Side chain swaps in a minibinder for a bacterial YdhG-like protein

The starting design is a 77-residue minibinder set against a bacterial YdhG-like domain-containing protein. Its first strand pairs with a target strand, while its third helix lies across an aromatic patch bordered by polar and positively charged residues.

Target sequence: MVQKIQENNADVRSFLSEFKNEERYQDLLDIMAIMSDVSGEPAKLWGKQMIGFGSYNYKNKTTEGTWFLTGFSPRKKDISLYIIAGFENNPELLEKLGKHKTGKSCLYINRLSDIDVDVLKTLVSKSITTTKQKHS

Starting design: SLHSVNGIRLFSKDPKIDKAYGLFMRVFAKPDSEITPEEIREAIRELEKYSEEELAPNNPTLKEILIELLRDVLASQ

A model of the two together, with the target as the first chain:
Amino acid sequence: MVQKIQENNADVRSFLSEFKNEERYQDLLDIMAIMSDVSGEPAKLWGKQMIGFGSYNYKNKTTEGTWFLTGFSPRKKDISLYIIAGFENNPELLEKLGKHKTGKSCLYINRLSDIDVDVLKTLVSKSITTTKQKHS
Amino acid sequence: SLHSVNGIRLFSKDPKIDKAYGLFMRVFAKPDSEITPEEIREAIRELEKYSEEELAPNNPTLKEILIELLRDVLASQ
């Protein structure tokens, strides 16, 4: 059974407006600008709550899909930054980044002022390059 | 539209993986007021049955991101 949901060009501004009264609102706008500038891609709403940039297709014998090259999502208590290639090849960048937590490919921050934006740009840029090389 | 899940495309020929993808998609096809915590937990449990390689061999970070999305929705309940 094929479950297709087309890439959503729904109003990213409408989604982000939900956060306009929060102190972190400007952080969300700044992250959007950073990821757009680094990726060369416009922001698009993915699912209900992810702001994604660019896309790639993946395929093997049994599965396939479309996903974003990078993106972020405001969470209740923090902000998730999606660094698709992960962090294994760049441990020194995480040491320089500032206050954060990580999963395998998710980077969690409270506020943009807690981290070094130039280090973030490097992490995002390297992840996009690796992901593009891997999938096409 | 009755649902707002967009951009995401997930396909599998394996009926077990397709079930996991389907449970994920149903959480995001409903208005938040119609989603129960148990539906979200079921989707997480189903995704957790499979390794990253089984779920998306050429896209191994997908599993974590899908589960993170579900956990975020669950936390907002």

The binder's Ile8, Leu62, Ile65 and Leu66 gather around target Trp67. Farther out, its Asp32, Glu52 and Glu68 form salt bridges with target Lys48, Lys104 and Arg75, respectively. All structures here are computer models, and the effects on binding are predicted from them, not measured.

The Leu62→Ile variant, built from the starting design, is predicted to be the stronger binder. In the third helix, leucine touches target Trp67, while isoleucine also reaches target Tyr58 in this model. The two side chains are the same size, so the gain probably comes from shape: isoleucine branches closer to the backbone. The swap is kept.

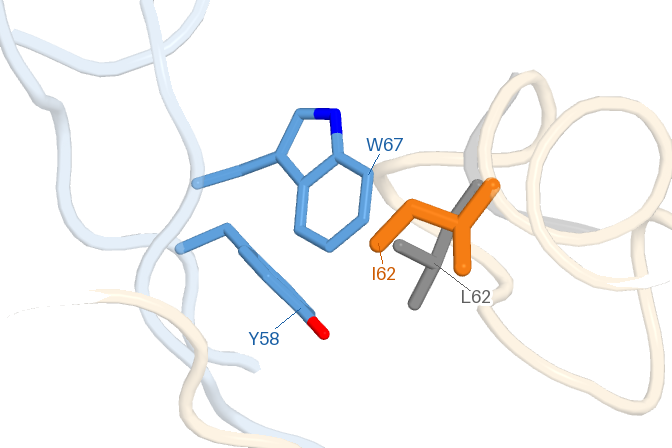
Leu62→Ile beside target Tyr58 and Trp67, with the old side chain gray, the new one orange and target residues blue. Only one of the repeated predictions is pictured each time, with dashes for its possible hydrogen bonds; only those that persist from model to model count as bonds in the text.

The modeled complex suggests that Phe28→Met tightens binding relative to the best design so far. Both side chains rest against target Lys48 from the first helix, and binder Val27 loses its backbone hydrogen bond to that lysine. The contacts do not explain the gain, though flexible methionine may fit more easily than a rigid ring. Met28 is carried forward.

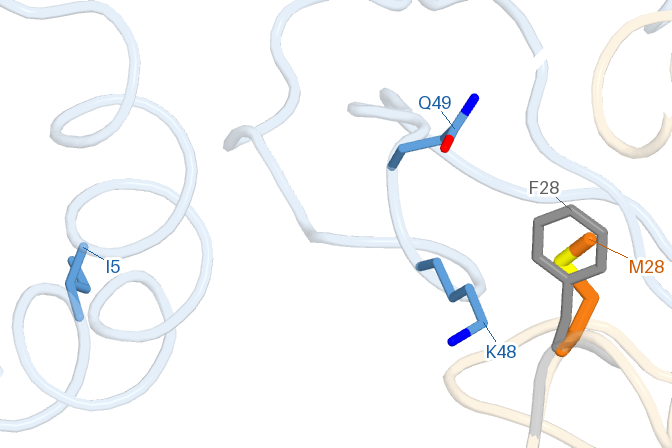
Phe28→Met with target Ile5, Lys48 and Gln49.

With Ile62→Leu, the complex is expected to form less readily. Either residue touches only target Trp67 here, while binder Glu68 loses some contact with target Arg75 and Tyr82. The reversal supports a preference for isoleucine, although reaching target Tyr58 cannot be the whole reason. Ile62 stays.

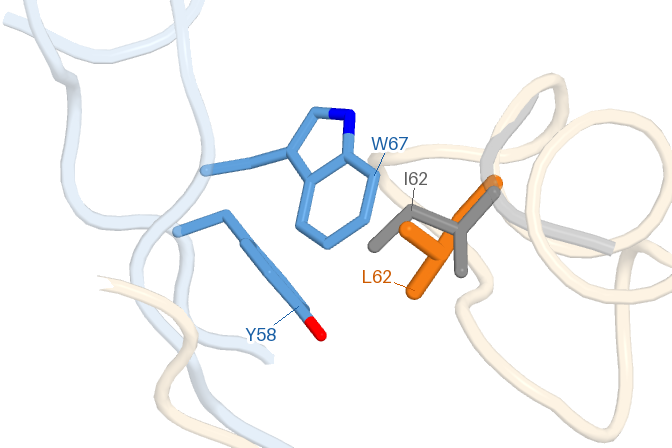
Ile62→Leu next to target Tyr58 and Trp67.

Introduced into the best design so far, Leu69→Ala produces a predicted gain in binding. The smaller third-helix residue gives up target Gln49 but still touches Met50. Binder Met28 and Ile35 gain contacts with target Gly47 and Lys48, while binder Asn6 and Ile8 lose contacts nearby. Removing bulk may let the surfaces settle differently. Ala69 joins Ile62 and Met28.

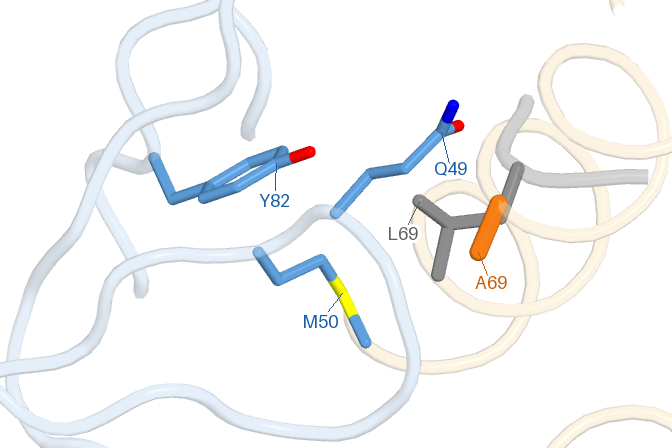
Leu69→Ala with target Gln49, Met50 and Tyr82.

In the model, Arg9→Thr seems unfavorable to binding. Arginine extends from the binder's first strand to form a salt bridge with target Glu64 and lie along Gly65 and Thr66. Threonine preserves hydrogen bonding to target Thr66 but is short and neutral, so the missing charge pair is a likely cause. Arg9 remains.

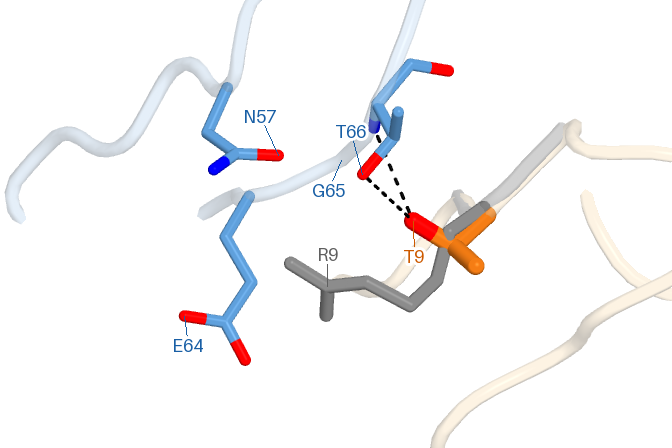
Arg9→Thr alongside target Glu64, Gly65 and Thr66.

Following Asp32→Leu, predicted binding is about unchanged. This binder loop residue trades its salt bridge with target Lys48 for nonpolar contact with the same residue. Lysine has a hydrocarbon stem beneath its charged tip, so either arrangement may serve. The swap is not adopted.

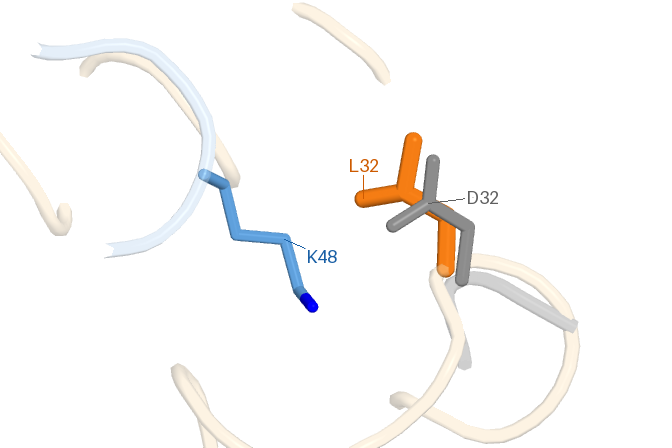
Asp32→Leu beside target Lys48.

The Glu52→Arg variant is computed to bind about as well as the best design so far. A salt bridge from this binder loop to target Lys104 gives way to neighboring positive charges, though the side chains still touch. Water may screen the repulsion, or a new contact between binder Thr61 and target Ile84 may offset it. Glu52 is retained.

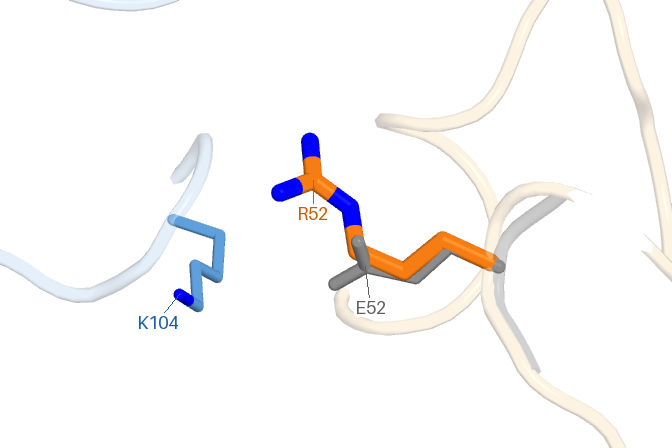
Glu52→Arg next to target Lys104.

Modeling suggests that Ile8→Thr loosens binding. This binder loop position touches target Trp46 and Trp67 before and after, so its partners alone do not explain the loss. Smaller, more polar threonine probably covers those rings less effectively. Ile8 stays.

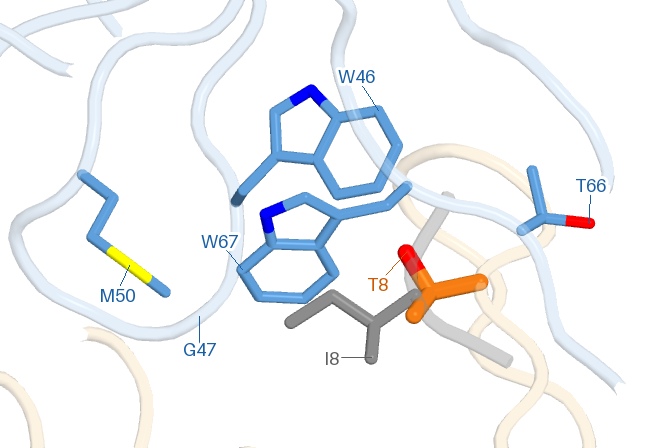
Ile8→Thr with target Trp46, Met50 and Trp67.

Upon Asp72→His, the complex is predicted to form less readily. Histidine hydrogen bonds from the third helix to target Gln49, Ser73 and the Pro74 backbone, but forfeits aspartate's salt bridge to target Arg75. Binder Glu68 also loses hydrogen bonds to target Ser80 and Tyr82. The new bonds apparently fail to compensate, and Asp72 is kept.

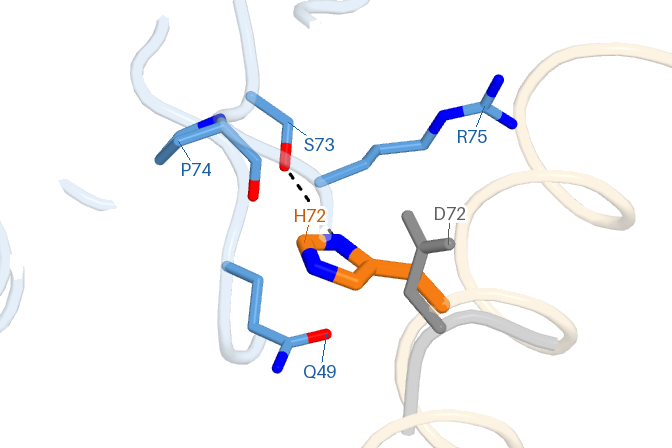
Asp72→His among target Gln49, Ser73, Pro74 and Arg75.

Placed in the best design so far, Lys13→Arg produces essentially no net change in computed binding. Both versions of this loop residue touch target Thr62 and hydrogen bond to the target backbone at Lys61 and Thr62. That is plausible for two long, positive side chains. Lys13 remains.

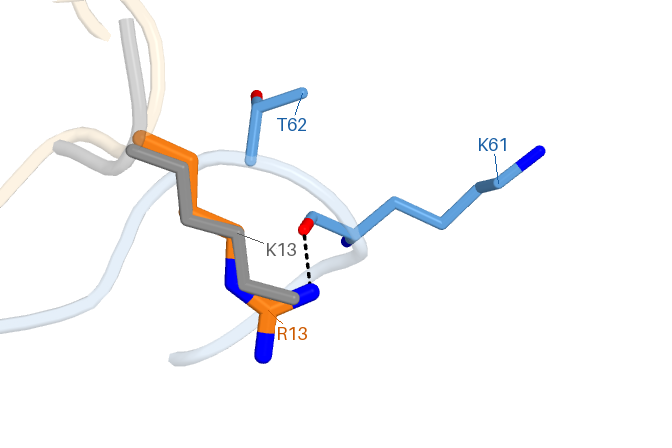
Lys13→Arg beside target Lys61 and Thr62.

Asn59→Lys appears unfavorable to binding in the prediction. Asparagine, in the loop before the third helix, nestles against target Tyr56, Tyr58 and His135 and hydrogen bonds to Tyr56. Lysine instead pairs with target Glu88, and the binder's pose shifts. The salt bridge seems a poor exchange for that compact fit, so Asn59 stays.

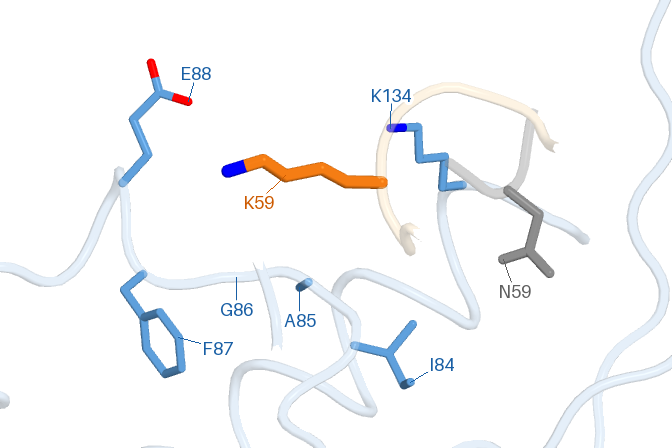
Asn59→Lys near target Ile84, Glu88 and Lys134, with the old binder laid onto the new pose.

After Leu10→Lys, the modeled complex shows much the same binding. Leucine, on the first strand, only grazes the target. Lysine meets target Trp67 and hydrogen bonds to Tyr58 and the Thr66 backbone. The cost of drawing a charge out of water, or contacts lost elsewhere, may cancel these additions. The design keeps Leu10.

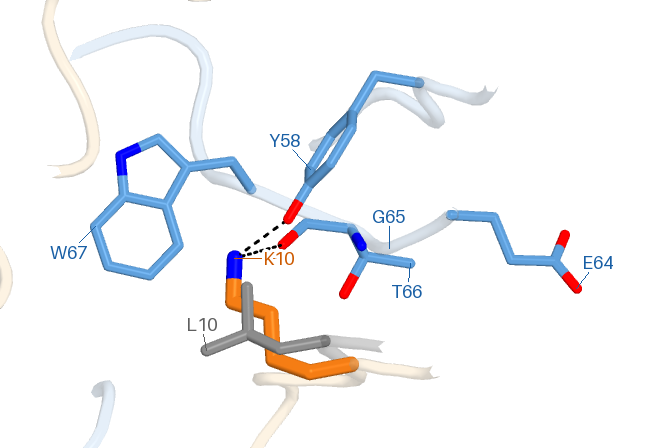
Leu10→Lys with target Tyr58, Thr66 and Trp67.

Built from the best design so far, the Arg9→Trp variant is predicted to be the weaker binder. Tryptophan lies along target Glu64, Gly65 and Thr66 and preserves the strand pairing, but cannot form arginine's salt bridge. Binder Glu68 loses contacts too. Bulk seems no substitute for charge here, and the swap is dropped.

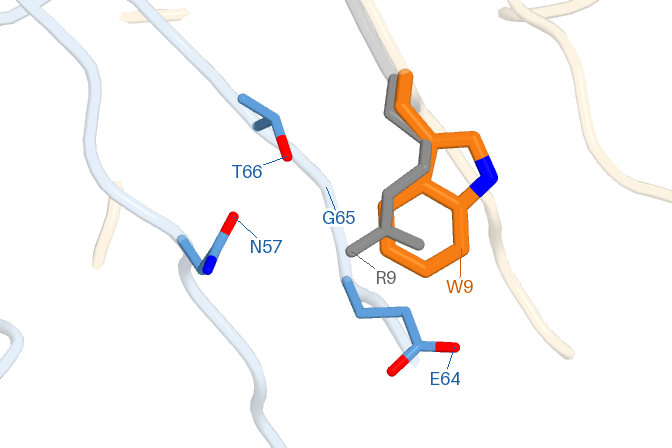
Arg9→Trp alongside target Glu64, Gly65 and Thr66.

The model indicates that Asn58→Gly loosens binding. From its binder loop, asparagine hydrogen bonds to target Asn60 and the Lys59 backbone, while its own backbone engages target Lys134 and His135. Glycine retains only the Lys134 link. Losing those bonds, perhaps with added loop flexibility, could explain the decline. Asn58 is retained.

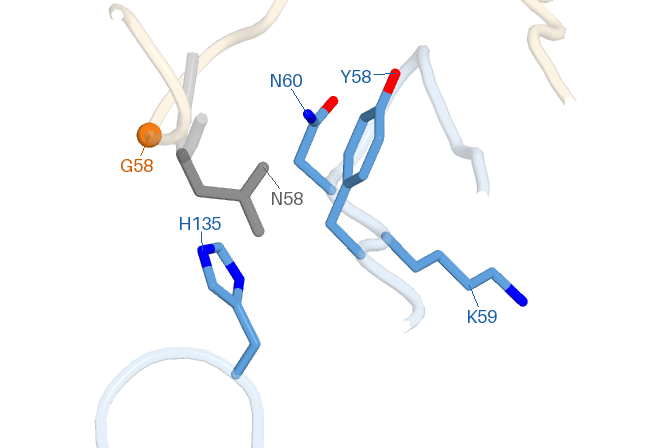
Asn58→Gly near target Lys59, Asn60 and His135.

With Ile62→Val, the complex is expected to assemble less readily. Valine touches target Tyr58 but loses Trp67, and binder Thr61 and Glu64 shed hydrogen bonds to target Ile84 and Ser105. Valine branches like isoleucine but is a carbon smaller, suggesting that reach matters as well as shape. Ile62 stays.

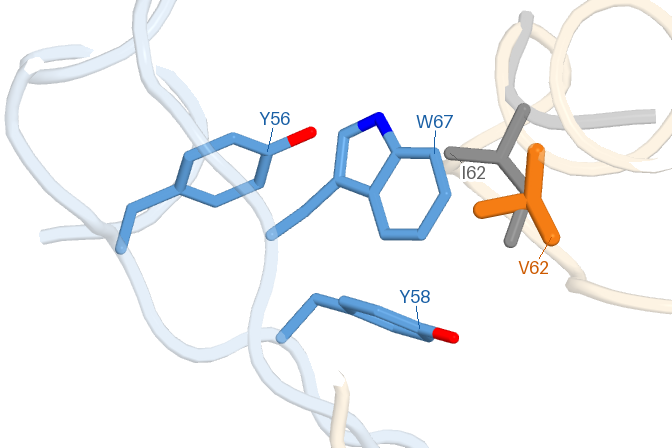
Ile62→Val among target Tyr56, Tyr58 and Trp67.

Introducing Glu64→Asp into the binder's third helix produces a predicted loss in binding. Glutamate fits against the target stretch from Gly103 to Cys106, hydrogen bonding to the backbone of Lys104, Ser105 and Cys106. Aspartate keeps only the bond to the target's Ser105 side chain. Since the charge is unchanged, shorter reach is the likely problem. Glutamate is kept.

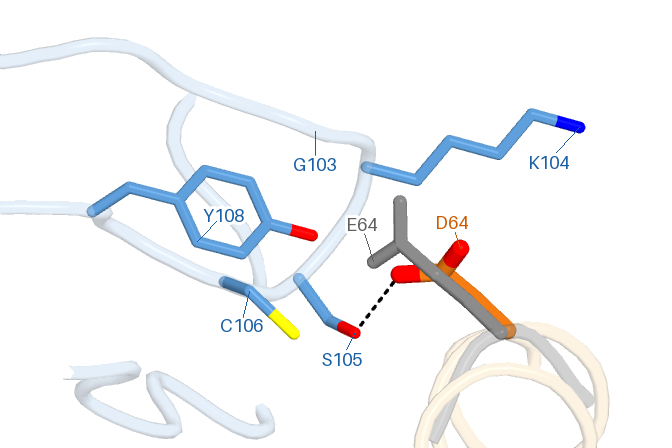
Binder Glu64→Asp with target Gly103, Lys104, Ser105 and Cys106.

At the same binder position, Glu64→Tyr seems unfavorable to modeled binding. Tyrosine leans on target Lys104 but makes none of glutamate's hydrogen bonds, and binder Glu52 and Glu68 also lose contacts. A bulky ring apparently cannot replace a well-placed carboxylate, so the swap is set aside.

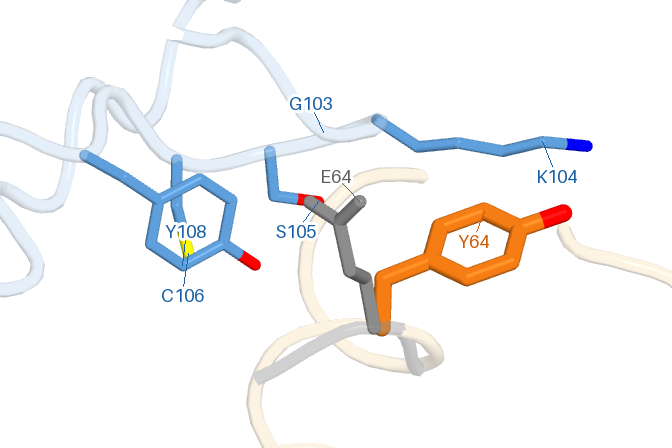
Binder Glu64→Tyr beside target Gly103, Lys104, Ser105 and Cys106.

Following Arg9→Asp, the complex shows greatly impaired binding in the prediction. Contacts with target Gly65 and Thr66 survive, including the strand pairing, but the salt bridge to target Glu64 disappears. Placing a negative charge near that glutamate probably turns attraction into repulsion, which would explain a larger loss than with threonine or tryptophan. Arg9 remains.

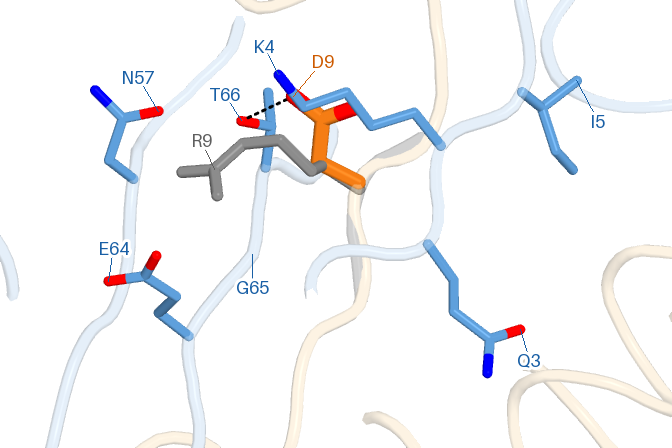
Arg9→Asp with target Asn57, Glu64, Gly65 and Thr66.

The Ile8→Phe variant is computed to be a weaker binder than the best design so far. Phenylalanine keeps the loop's contacts with target Trp46 and Trp67 and adds Gly47 and Met50. These contacts do not account for the loss, though the rigid ring may fit awkwardly. Ile8 is kept.

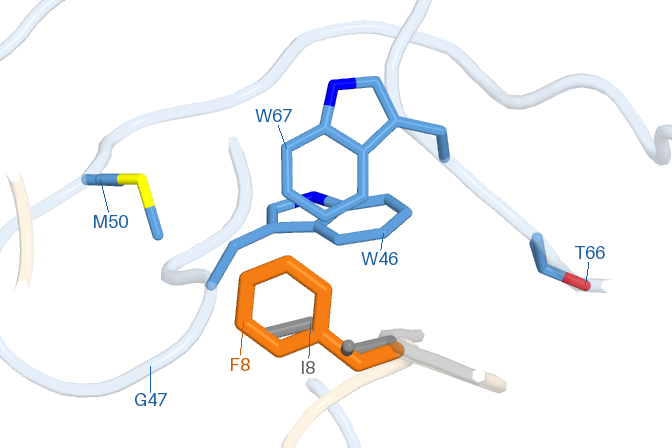
Ile8→Phe among target Trp46, Gly47, Met50 and Trp67.

The best design overall is Phe28→Met/Leu62→Ile/Leu69→Ala. It is predicted to bind far better than the start, and its interface is modeled with confidence.

Final sequence: SLHSVNGIRLFSKDPKIDKAYGLFMRVMAKPDSEITPEEIREAIRELEKYSEEELAPNNPTIKEILIEALRDVLASQ

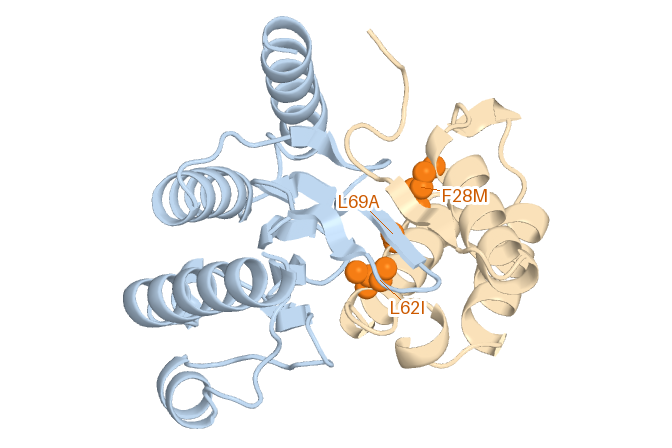
The final complex, with the target pale blue, the binder pale orange and the side chains of binder Met28, Ile62 and Ala69 as orange spheres.

Against this target, the predictions favor carefully sized nonpolar side chains around its Trp67. Isoleucine does better than threonine or phenylalanine at binder position 8, and better than leucine or valine at 62. Near target Lys48 and Met50, they favor flexible methionine at binder position 28 and small alanine at 69.

The favored polar contacts depend on both charge and reach: binder Arg9 for target Glu64, binder Asp72 for target Arg75, and a full-length glutamate at binder position 64 for the target backbone around Ser105. Binder Asn58 and Asn59 supply compact hydrogen bonding groups, while positions 10, 13, 32 and 52 each tolerate the swap tried. The predictions argue most strongly against a negative charge at binder position 9, and also against trading these fitted polar contacts for bulk or for new bonds elsewhere.